Scientist: The target is replication initiator protein A from Ruminococcus, possibly just one domain of it: MSDKAFLKLPRVLITEPLRSKLSDSAIVLYSYLISLYELSVRNGERFRDKNGRYYVVCPISTVMRLLNCCNNKAESVYTQLENQNLISANGRDSARRI

The starting binder is an antibody Fv, with heavy and light variable domains: VH: QVQLQESGPGLVKPSETLSLTCTVSGGSISSIFQLWGWIRQPPGKGLEWIGSILGFGYALYNPSLKSRVTISVDTSKNQFSLKMNSMTAADTAVYYCARGRYYYSSSYPLYLSFYFDYWGQGTLVTVSS VL: QSALTQPPSVSGAPGQRVAISCTGSSANIGATNSVHWYQQLPRTAPKLLIYGSSNRASGVPDRFSGSQSGTSASLVITGLQPEDEADYFCQSNLGSSLLAVFGTGTKVTVL

In silico complex, binder last:
Amino acid sequence: MSDKAFLKLPRVLITEPLRSKLSDSAIVLYSYLISLYELSVRNGERFRDKNGRYYVVCPISTVMRLLNCCNNKAESVYTQLENQNLISANGRDSARRI
Amino acid sequence: QVQLQESGPGLVKPSETLSLTCTVSGGSISSIFQLWGWIRQPPGKGLEWIGSILGFGYALYNPSLKSRVTISVDTSKNQFSLKMNSMTAADTAVYYCARGRYYYSSSYPLYLSFYFDYWGQGTLVTVSS
Amino acid sequence: QSALTQPPSVSGAPGQRVAISCTGSSANIGATNSVHWYQQLPRTAPKLLIYGSSNRASGVPDRFSGSQSGTSASLVITGLQPEDEADYFCQSNLGSSLLAVFGTGTKVTVL
């Protein structure tokens, strides 16, 4: 298992039209959520919803630590991603999809 | 290896909504590394990009069409779909679905592009009363 | 609805060289934009021919080549064959965005 000391940032997130619709914090959060999904796939421990779609678990407290921010900012960043249909969440515990 | 197939009605009445589905086989639609597009071609005319959707559901639209177009993805069926409202005779065309791949040059790596490397066979949609 | 400008038609005899231009503005075809090319044989779907301005797609003969300079791109067919009779389309981005723009199309006729 590769223990990489970096986080992948998909170029699409820093390209228009998404570039101007997402804060830097939202781009960092989404890149982190993708890394959780990739880890789940690699470990064969993928979580499925009732429709068989994959999701990840990322509580608000983790987002607050990741972004070094308050709860309200963490919620706002999740809302940015939801508004762009980059995640579909039941609360802040999952980013679905693939 | 990837194959795409359009499906939907070949005839639509004026003012009604077109609904087309593209079924993808030989590859997963749920990927951050590709995008999935709809392109149309009126008989005897050129290609017009309608829009594309990223694997996680973010859609991009041709500005001239965006007010009446919706593109969506159904990952459980490995399909993506096109809905276009308020159809008129000018919308009569062959409709293609296609897979897009990203490209950038090493000289200008912040300038992301894309091209369509796999296309469906196309489906003719006629708008007639 | 912006489009890249291509000549409506070009023609050549078998074995000859034809060139198809694709002209945009600096917002479509500049130093930072790549141009892709598609071949559409009669009654078929388009097929990728050239990507990234000069890279041939898999299975494309080396008689097809692409280049880009300024606000123009060019597709060149050397050793023209009867089966090259088709419509050819260029494609780029609108500005620095992921919004696609196709060219107006060029019909190549083999005399």

Where does it sit?

Colleague: Heavy CDR-H3 lies against the target's Arg11, Val12 and Thr15, while CDR-H1 meets Pro10 and Ile34. CDR-H2 covers Pro17, Leu18, Lys21, Gln84 and the terminal Ile98. Every structure and outcome here is computed, and none is measured. Numbering runs sequentially along each chain, without an antibody scheme. Binder residues are marked heavy or light, and all others are the target's.

Scientist: Heavy Tyr58, in CDR-H2, rests against Pro17, Leu18, Lys21 and Gln84. What does heavy Tyr58 to Lys do?

Colleague: It comes out far behind the starting design in the prediction, with no reliable binding pose. Lysine probably cannot replace a broad ring on this partly hydrophobic patch, and it may bring a positive charge close to Lys21.

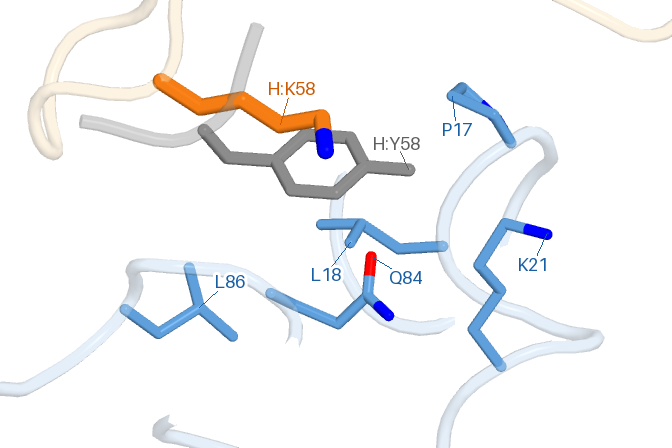
Heavy Tyr58 to Lys near Pro17, Leu18, Lys21, Gln84 and Leu86, with the old side chain gray, the new one orange and target residues blue. Throughout, dashed lines are the polar contacts of just the one model drawn; the text follows the consensus of the predictions, so the two can differ.

Scientist: In CDR-H1, heavy Ser30 only grazes Ile98. How about heavy Ser30 to Phe?

Colleague: That ranks higher and becomes the current lead. The ring packs against Tyr37 and Ile98, plausibly covering hydrophobic surface that serine is too small to reach. Elsewhere, heavy Phe56 picks up Val12 and Leu13, and heavy Tyr58 gains a hydrogen bond to Lys21.

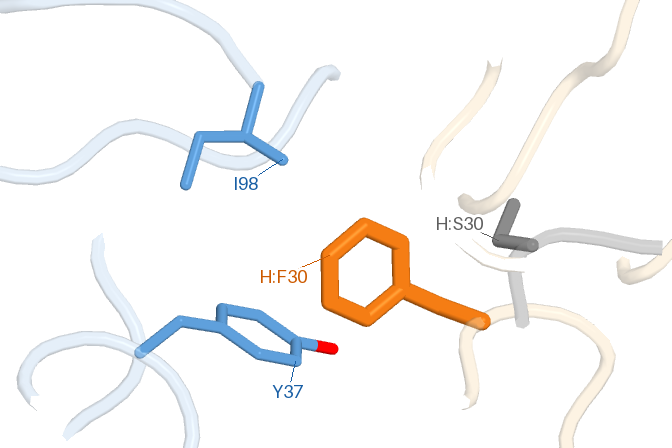
Heavy Ser30 to Phe, with Tyr37 and Ile98.

Scientist: Heavy Leu110, in CDR-H3, has no consistent contact with the target. What happens with heavy Leu110 to Ser?

Colleague: The design falls behind the current lead in the prediction. The serine just brushes Arg11, and heavy Phe56 loses Leu13. The effect may be indirect, through the loop's shape, but the contacts don't settle it.

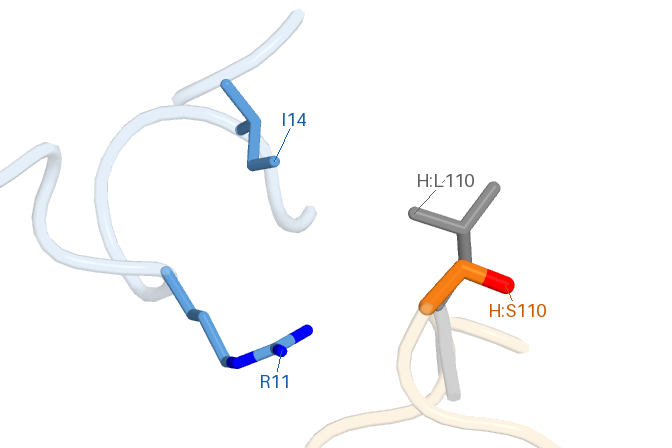
Heavy Leu110 to Ser, with Arg11 and Ile14.

Scientist: Heavy Phe56, in CDR-H2, sits against Val12, Leu13, Tyr30 and Leu86. And heavy Phe56 to Tyr?

Colleague: It ranks far lower, and no dependable pose emerges. In this arrangement the ring's surroundings are largely nonpolar, so an added hydroxyl may lack room or a hydrogen-bonding partner.

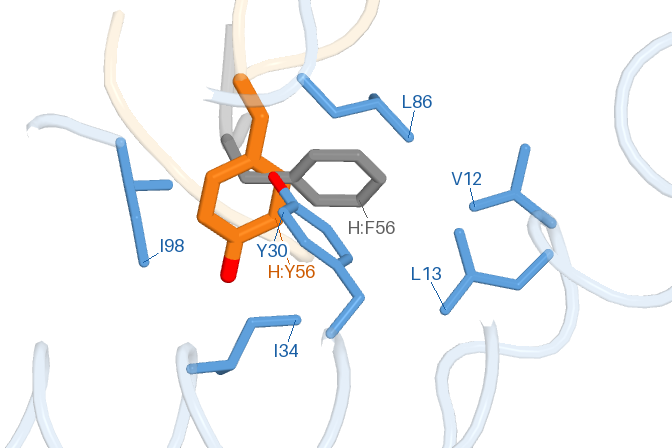
Heavy Phe56 to Tyr amid Val12, Leu13, Tyr30, Ile34, Leu86 and Ile98.

Scientist: Take heavy Tyr58 to His, heavy Leu112 to Phe and light Leu98 to Phe together. The tyrosine contacts Leu18, Gln84 and Leu86 and hydrogen-bonds to Lys21. The heavy leucine, in CDR-H3, meets Arg11 and Val12, while the light one, in CDR-L3, skims Val12, Thr15 and Glu16.

Colleague: The combination lands far behind in the prediction, without a trustworthy pose. Histidine offers a smaller, more polar ring, and the phenylalanines add bulk. Any of the three could be responsible.

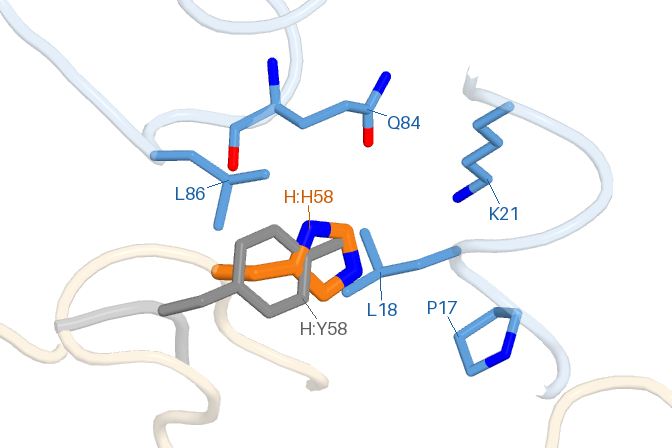
Heavy Tyr58 to His, with Pro17, Leu18, Lys21, Gln84 and Leu86.

Scientist: What about heavy Phe30 to Trp, heavy Leu112 to Ile and light Ser96 to Asp? The old residues respectively lie on Tyr37 and Ile98, contact Arg11 and Val12, and graze Glu16.

Colleague: This design ranks much lower. Heavy Trp30 meets Ile34, Tyr37 and Glu38 but leaves Ile98, and heavy Ile112 adds Thr15. Light Asp96 presses against Glu16, and heavy Tyr58 loses its bond to Lys21. Repulsion between the neighboring acids could contribute, though no mutation is isolated here.

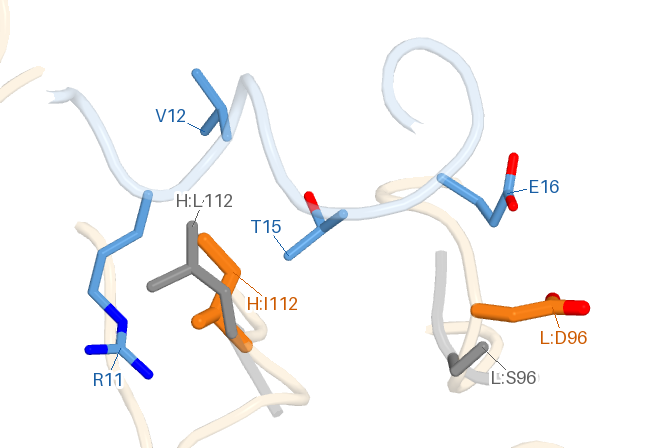
Heavy Leu112 to Ile and light Ser96 to Asp, with Arg11, Val12, Thr15 and Glu16.

Scientist: Heavy Leu60, in CDR-H2, leans on Pro17. How does heavy Leu60 to Ser fare?

Colleague: It comes out behind in the prediction. The serine makes no lasting contact, and heavy Phe30 loses Ile98. In the framework, heavy Asp74 gains a salt bridge with Arg53 and heavy Thr75 a hydrogen bond to Tyr37. Those apparently don't make up for the lost hydrophobic packing.

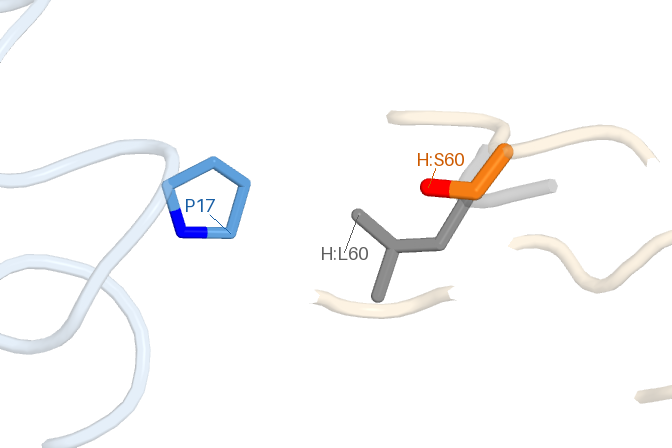
Heavy Leu60 to Ser, with Pro17.

Scientist: Consider heavy Phe33 to Tyr in CDR-H1, with heavy Phe56 to Tyr and heavy Leu110 to Ser. Heavy Phe33 and heavy Leu110 have no stable contacts, while heavy Phe56 lies against Val12, Leu13, Tyr30 and Leu86.

Colleague: Together they come out ahead in the prediction, and all three carry forward in the current lead. Heavy Tyr33 packs against Pro10 and hydrogen-bonds to Glu38. Heavy Tyr56 occupies a different patch, formed by Arg53, Ile87, Ser88 and Ile98, and makes a backbone hydrogen bond with Ile98. Heavy Ser110 bonds to Glu16, also backbone to backbone.

Heavy Ile32 gains Val12 and Tyr30, and heavy Tyr111 gains Glu16. In exchange, heavy Tyr58 loses its bond to Lys21, while heavy Pro109 and heavy Leu112 let go of Arg11. Two of these mutations rank lower alone, so the gain seems to depend on a rearranged interface, which may give heavy Tyr56 a more polar setting for its hydroxyl.

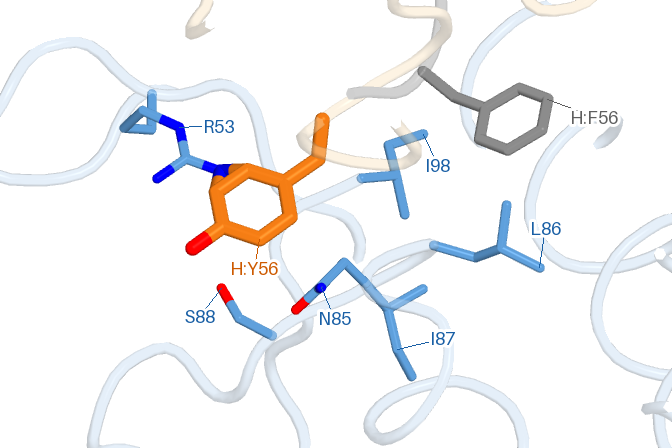
Heavy Phe56 to Tyr, with the old binder laid onto the new pose beside Arg53, Asn85, Leu86, Ile87, Ser88 and Ile98.

Scientist: Suppose we combine heavy Phe30 to Ser, heavy Tyr58 to Ala and heavy Ser110 to Leu. The phenylalanine covers Tyr37 and Ile98. The tyrosine covers Leu18, Gln84 and Leu86, with a backbone bond to Asn85, and the serine has its backbone bond to Glu16.

Colleague: That ranks far below the current lead, and the pose is uncertain. Removing two aromatic rings probably costs much of the packing, although the three effects can't be separated.

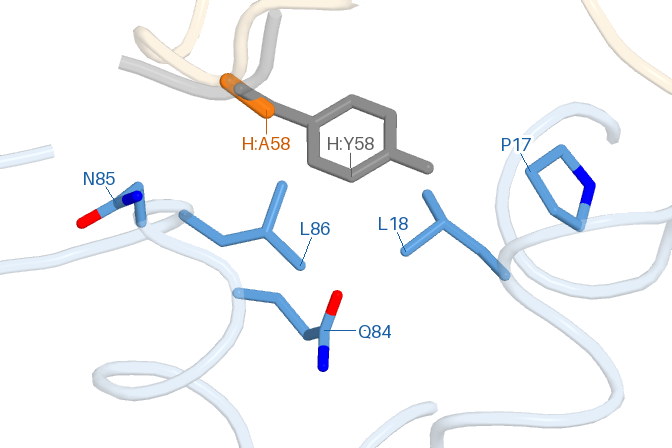
Heavy Tyr58 to Ala, laid onto the earlier design's pose with Pro17, Leu18, Gln84, Asn85 and Leu86.

Scientist: And heavy Tyr33 to Lys, heavy Tyr58 to Lys and heavy Tyr104 to Leu? The first tyrosine engages Pro10 and Glu38, and the second Leu18, Gln84, Asn85 and Leu86. The third, in CDR-H3, lies against Arg11 and hydrogen-bonds to it.

Colleague: The prediction puts it far behind, with no convincing pose. Each mutation removes both a ring and a hydroxyl. Heavy Lys58 also ranks far lower on its own in the starting design, but the others may share the blame.

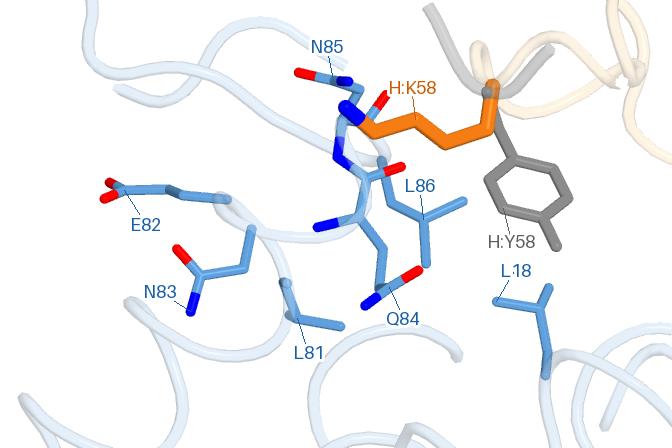
Heavy Tyr58 to Lys, laid onto the earlier design's pose with Leu18 and the stretch from Leu81 to Leu86.

Scientist: In CDR-H3, heavy Tyr102 contacts Val12 and heavy Tyr111 contacts Glu16, which light Gly95 also brushes. What comes of heavy Tyr102 to Leu, heavy Tyr111 to Phe and light Gly95 to Gln?

Colleague: The design ranks much lower and finds no well-defined pose. Poorer cover for Val12, a missing hydroxyl near Glu16, or crowding where glycine leaves space could each contribute.

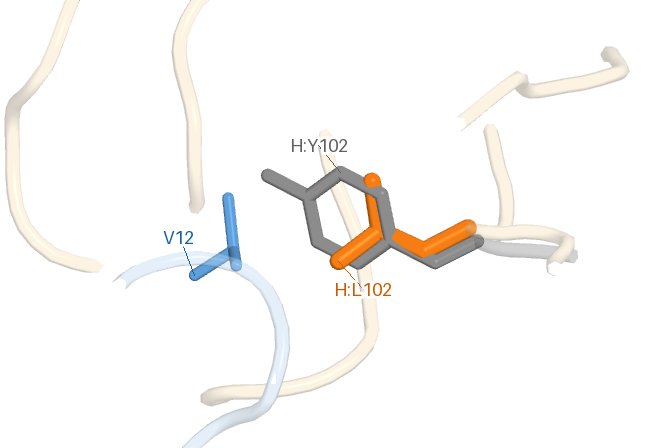
Heavy Tyr102 to Leu, with Val12.

Scientist: Heavy Leu112 now packs against Val12 and Thr15. What does heavy Leu112 to Asn do?

Colleague: It finishes far behind in the prediction. The asparagine hydrogen-bonds to Thr15 and to the backbone of Glu16, but the Val12 packing goes. So do the hydrogen bonds from heavy Tyr33 to Glu38 and from heavy Tyr104 to Arg11. New polar contacts seem a poor trade for a hydrophobic fit that may steady the wider interface.

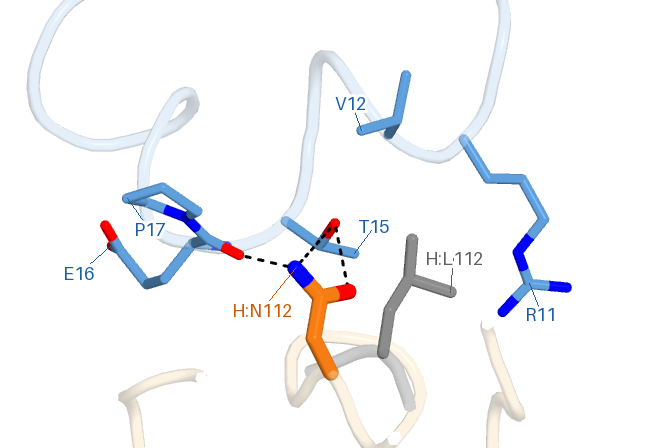
Heavy Leu112 to Asn, with Arg11, Val12, Thr15, Glu16 and Pro17.

Scientist: With heavy Phe30 still on Tyr37 and Ile98, how does heavy Phe30 to Leu compare?

Colleague: It ranks far lower. The leucine keeps both partners and adds Tyr54, and heavy Tyr58 gains Pro17. However, heavy Tyr56 loses Ile87, and heavy Ser110 loses its bond to Glu16. The flat ring may position the binder better than a branched chain, though the local contacts hardly explain so large a drop.

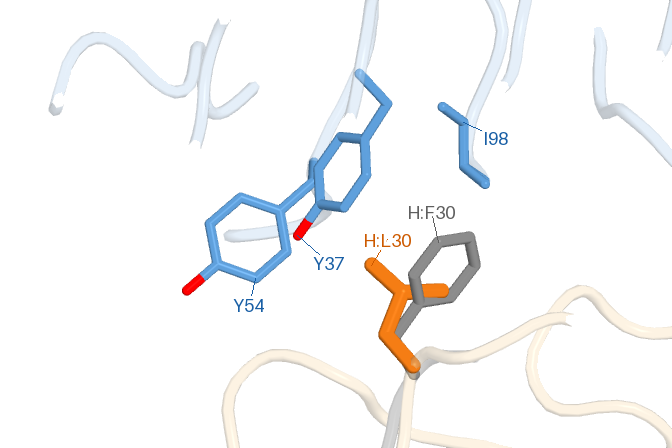
Heavy Phe30 to Leu, with Tyr37, Tyr54 and Ile98.

Scientist: Take heavy Tyr56 to Gly, heavy Tyr111 to Phe and light Ser97 to Gly. Heavy Tyr56 engages Arg53, Ile87, Ser88 and Ile98, heavy Tyr111 rests on Glu16, and light Ser97 grazes Pro17.

Colleague: That comes out behind in the prediction. Heavy Gly56 only skims Asn85 and Leu86, and the other two new residues have no regular contact. Heavy Tyr58 gains Pro17 and heavy Pro109 regains its backbone bond to Arg11, while heavy Ser110 loses its bond to Glu16. The missing ring is a plausible cost, but it isn't tested alone.

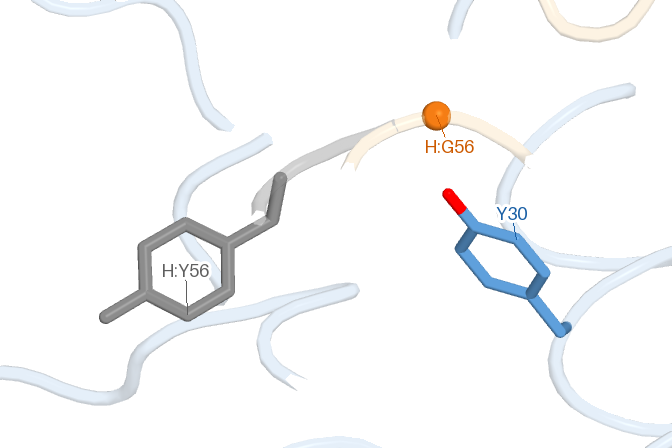
Heavy Tyr56 to Gly, with the old binder laid onto the new pose and Tyr30 drawn.

Scientist: Heavy Tyr33 sits on Pro10 and hydrogen-bonds to Glu38. What about heavy Tyr33 to Phe by itself?

Colleague: It ranks far lower, with no reliable pose. Only the hydroxyl is removed, which suggests that its bond to the Glu38 carboxylate helps hold the current lead's arrangement in place.

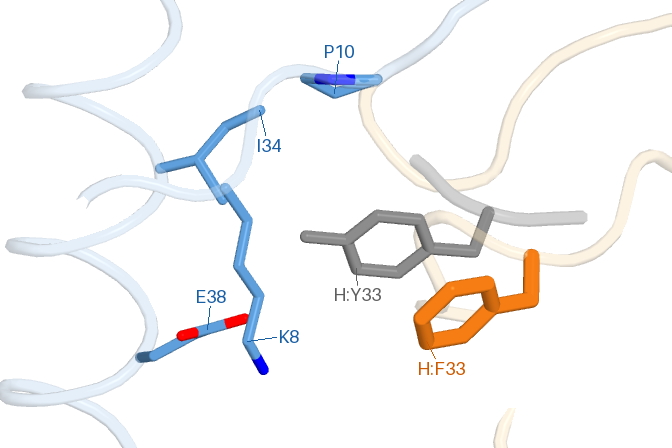
Heavy Tyr33 to Phe, with Lys8, Pro10, Ile34 and Glu38.

Scientist: Heavy Pro109, in CDR-H3, has only glancing contact with Ile14 and Thr15. And heavy Pro109 to Ser?

Colleague: The design drops far behind in the prediction. The serine has no persistent contact. Heavy Tyr104 loses its hydrogen bond to Arg11, heavy Tyr56 loses Ile87, and heavy Thr75 loses Tyr54. Proline restricts the backbone, so its role is probably to shape the loop.

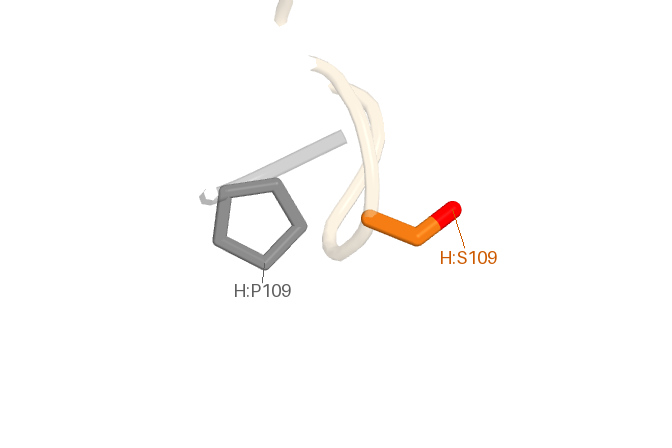
Heavy Pro109 to Ser, with the old binder laid onto the new pose and no target residue close enough to draw.

Scientist: Heavy Tyr58 lies on Leu18, Gln84 and Leu86, with its backbone bonded to Asn85. How does heavy Tyr58 to Gln fare?

Colleague: It ranks far lower and yields no credible pose. Glutamine could still make the backbone bond, so the likely loss is the broad ring against the leucines.

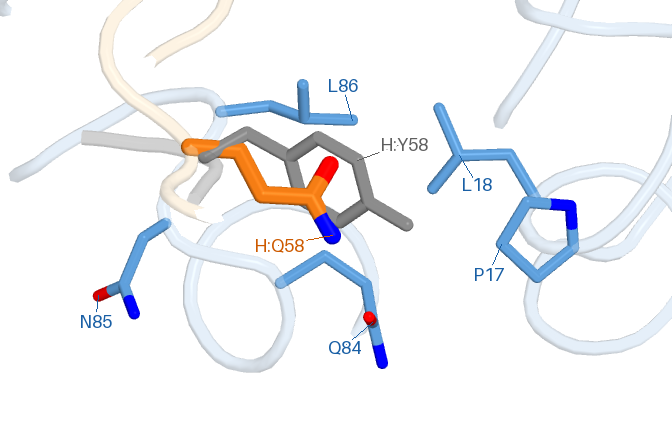
Heavy Tyr58 to Gln, laid onto the earlier design's pose with Pro17, Leu18, Gln84, Asn85 and Leu86.

Scientist: So which design is best overall?

Colleague: The one carrying heavy Ser30 to Phe, heavy Phe33 to Tyr, heavy Phe56 to Tyr and heavy Leu110 to Ser. It comes out far ahead of the start in the prediction, with moderate confidence in its interface. Its sequence is: VH: QVQLQESGPGLVKPSETLSLTCTVSGGSIFSIYQLWGWIRQPPGKGLEWIGSILGYGYALYNPSLKSRVTISVDTSKNQFSLKMNSMTAADTAVYYCARGRYYYSSSYPSYLSFYFDYWGQGTLVTVSS VL: QSALTQPPSVSGAPGQRVAISCTGSSANIGATNSVHWYQQLPRTAPKLLIYGSSNRASGVPDRFSGSQSGTSASLVITGLQPEDEADYFCQSNLGSSLLAVFGTGTKVTVL

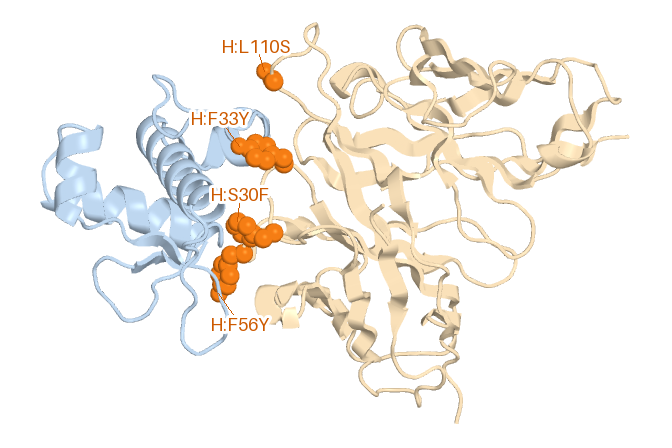
The whole final complex, with the target pale blue, the binder pale orange and side chains that differ from the start as orange spheres.

Scientist: What does this target want from a binder?

Colleague: The predictions favor aromatic rings on its hydrophobic patches, backed by well-placed hydrogen bonds. That means heavy Phe30 on Tyr37 and Ile98, heavy Tyr58 on Leu18 and Leu86, and heavy Tyr33 reaching Glu38 with its hydroxyl. Heavy Leu112 supplies nonpolar cover for Val12, and heavy Pro109 probably keeps CDR-H3 in shape.

Heavy Tyr56 near Ile98 and heavy Ser110 at Glu16 are favored only in combination with heavy Tyr33. Heavy Tyr102 on Val12 and heavy Tyr104 on Arg11 look worth keeping, though neither is changed alone.

The predictions disfavor replacing the rings at heavy positions 30 and 58 with smaller or flexible side chains, and swapping heavy Leu60 or heavy Leu112 for polar residues, even when new hydrogen bonds appear. More tentatively, avoid an acid beside Glu16.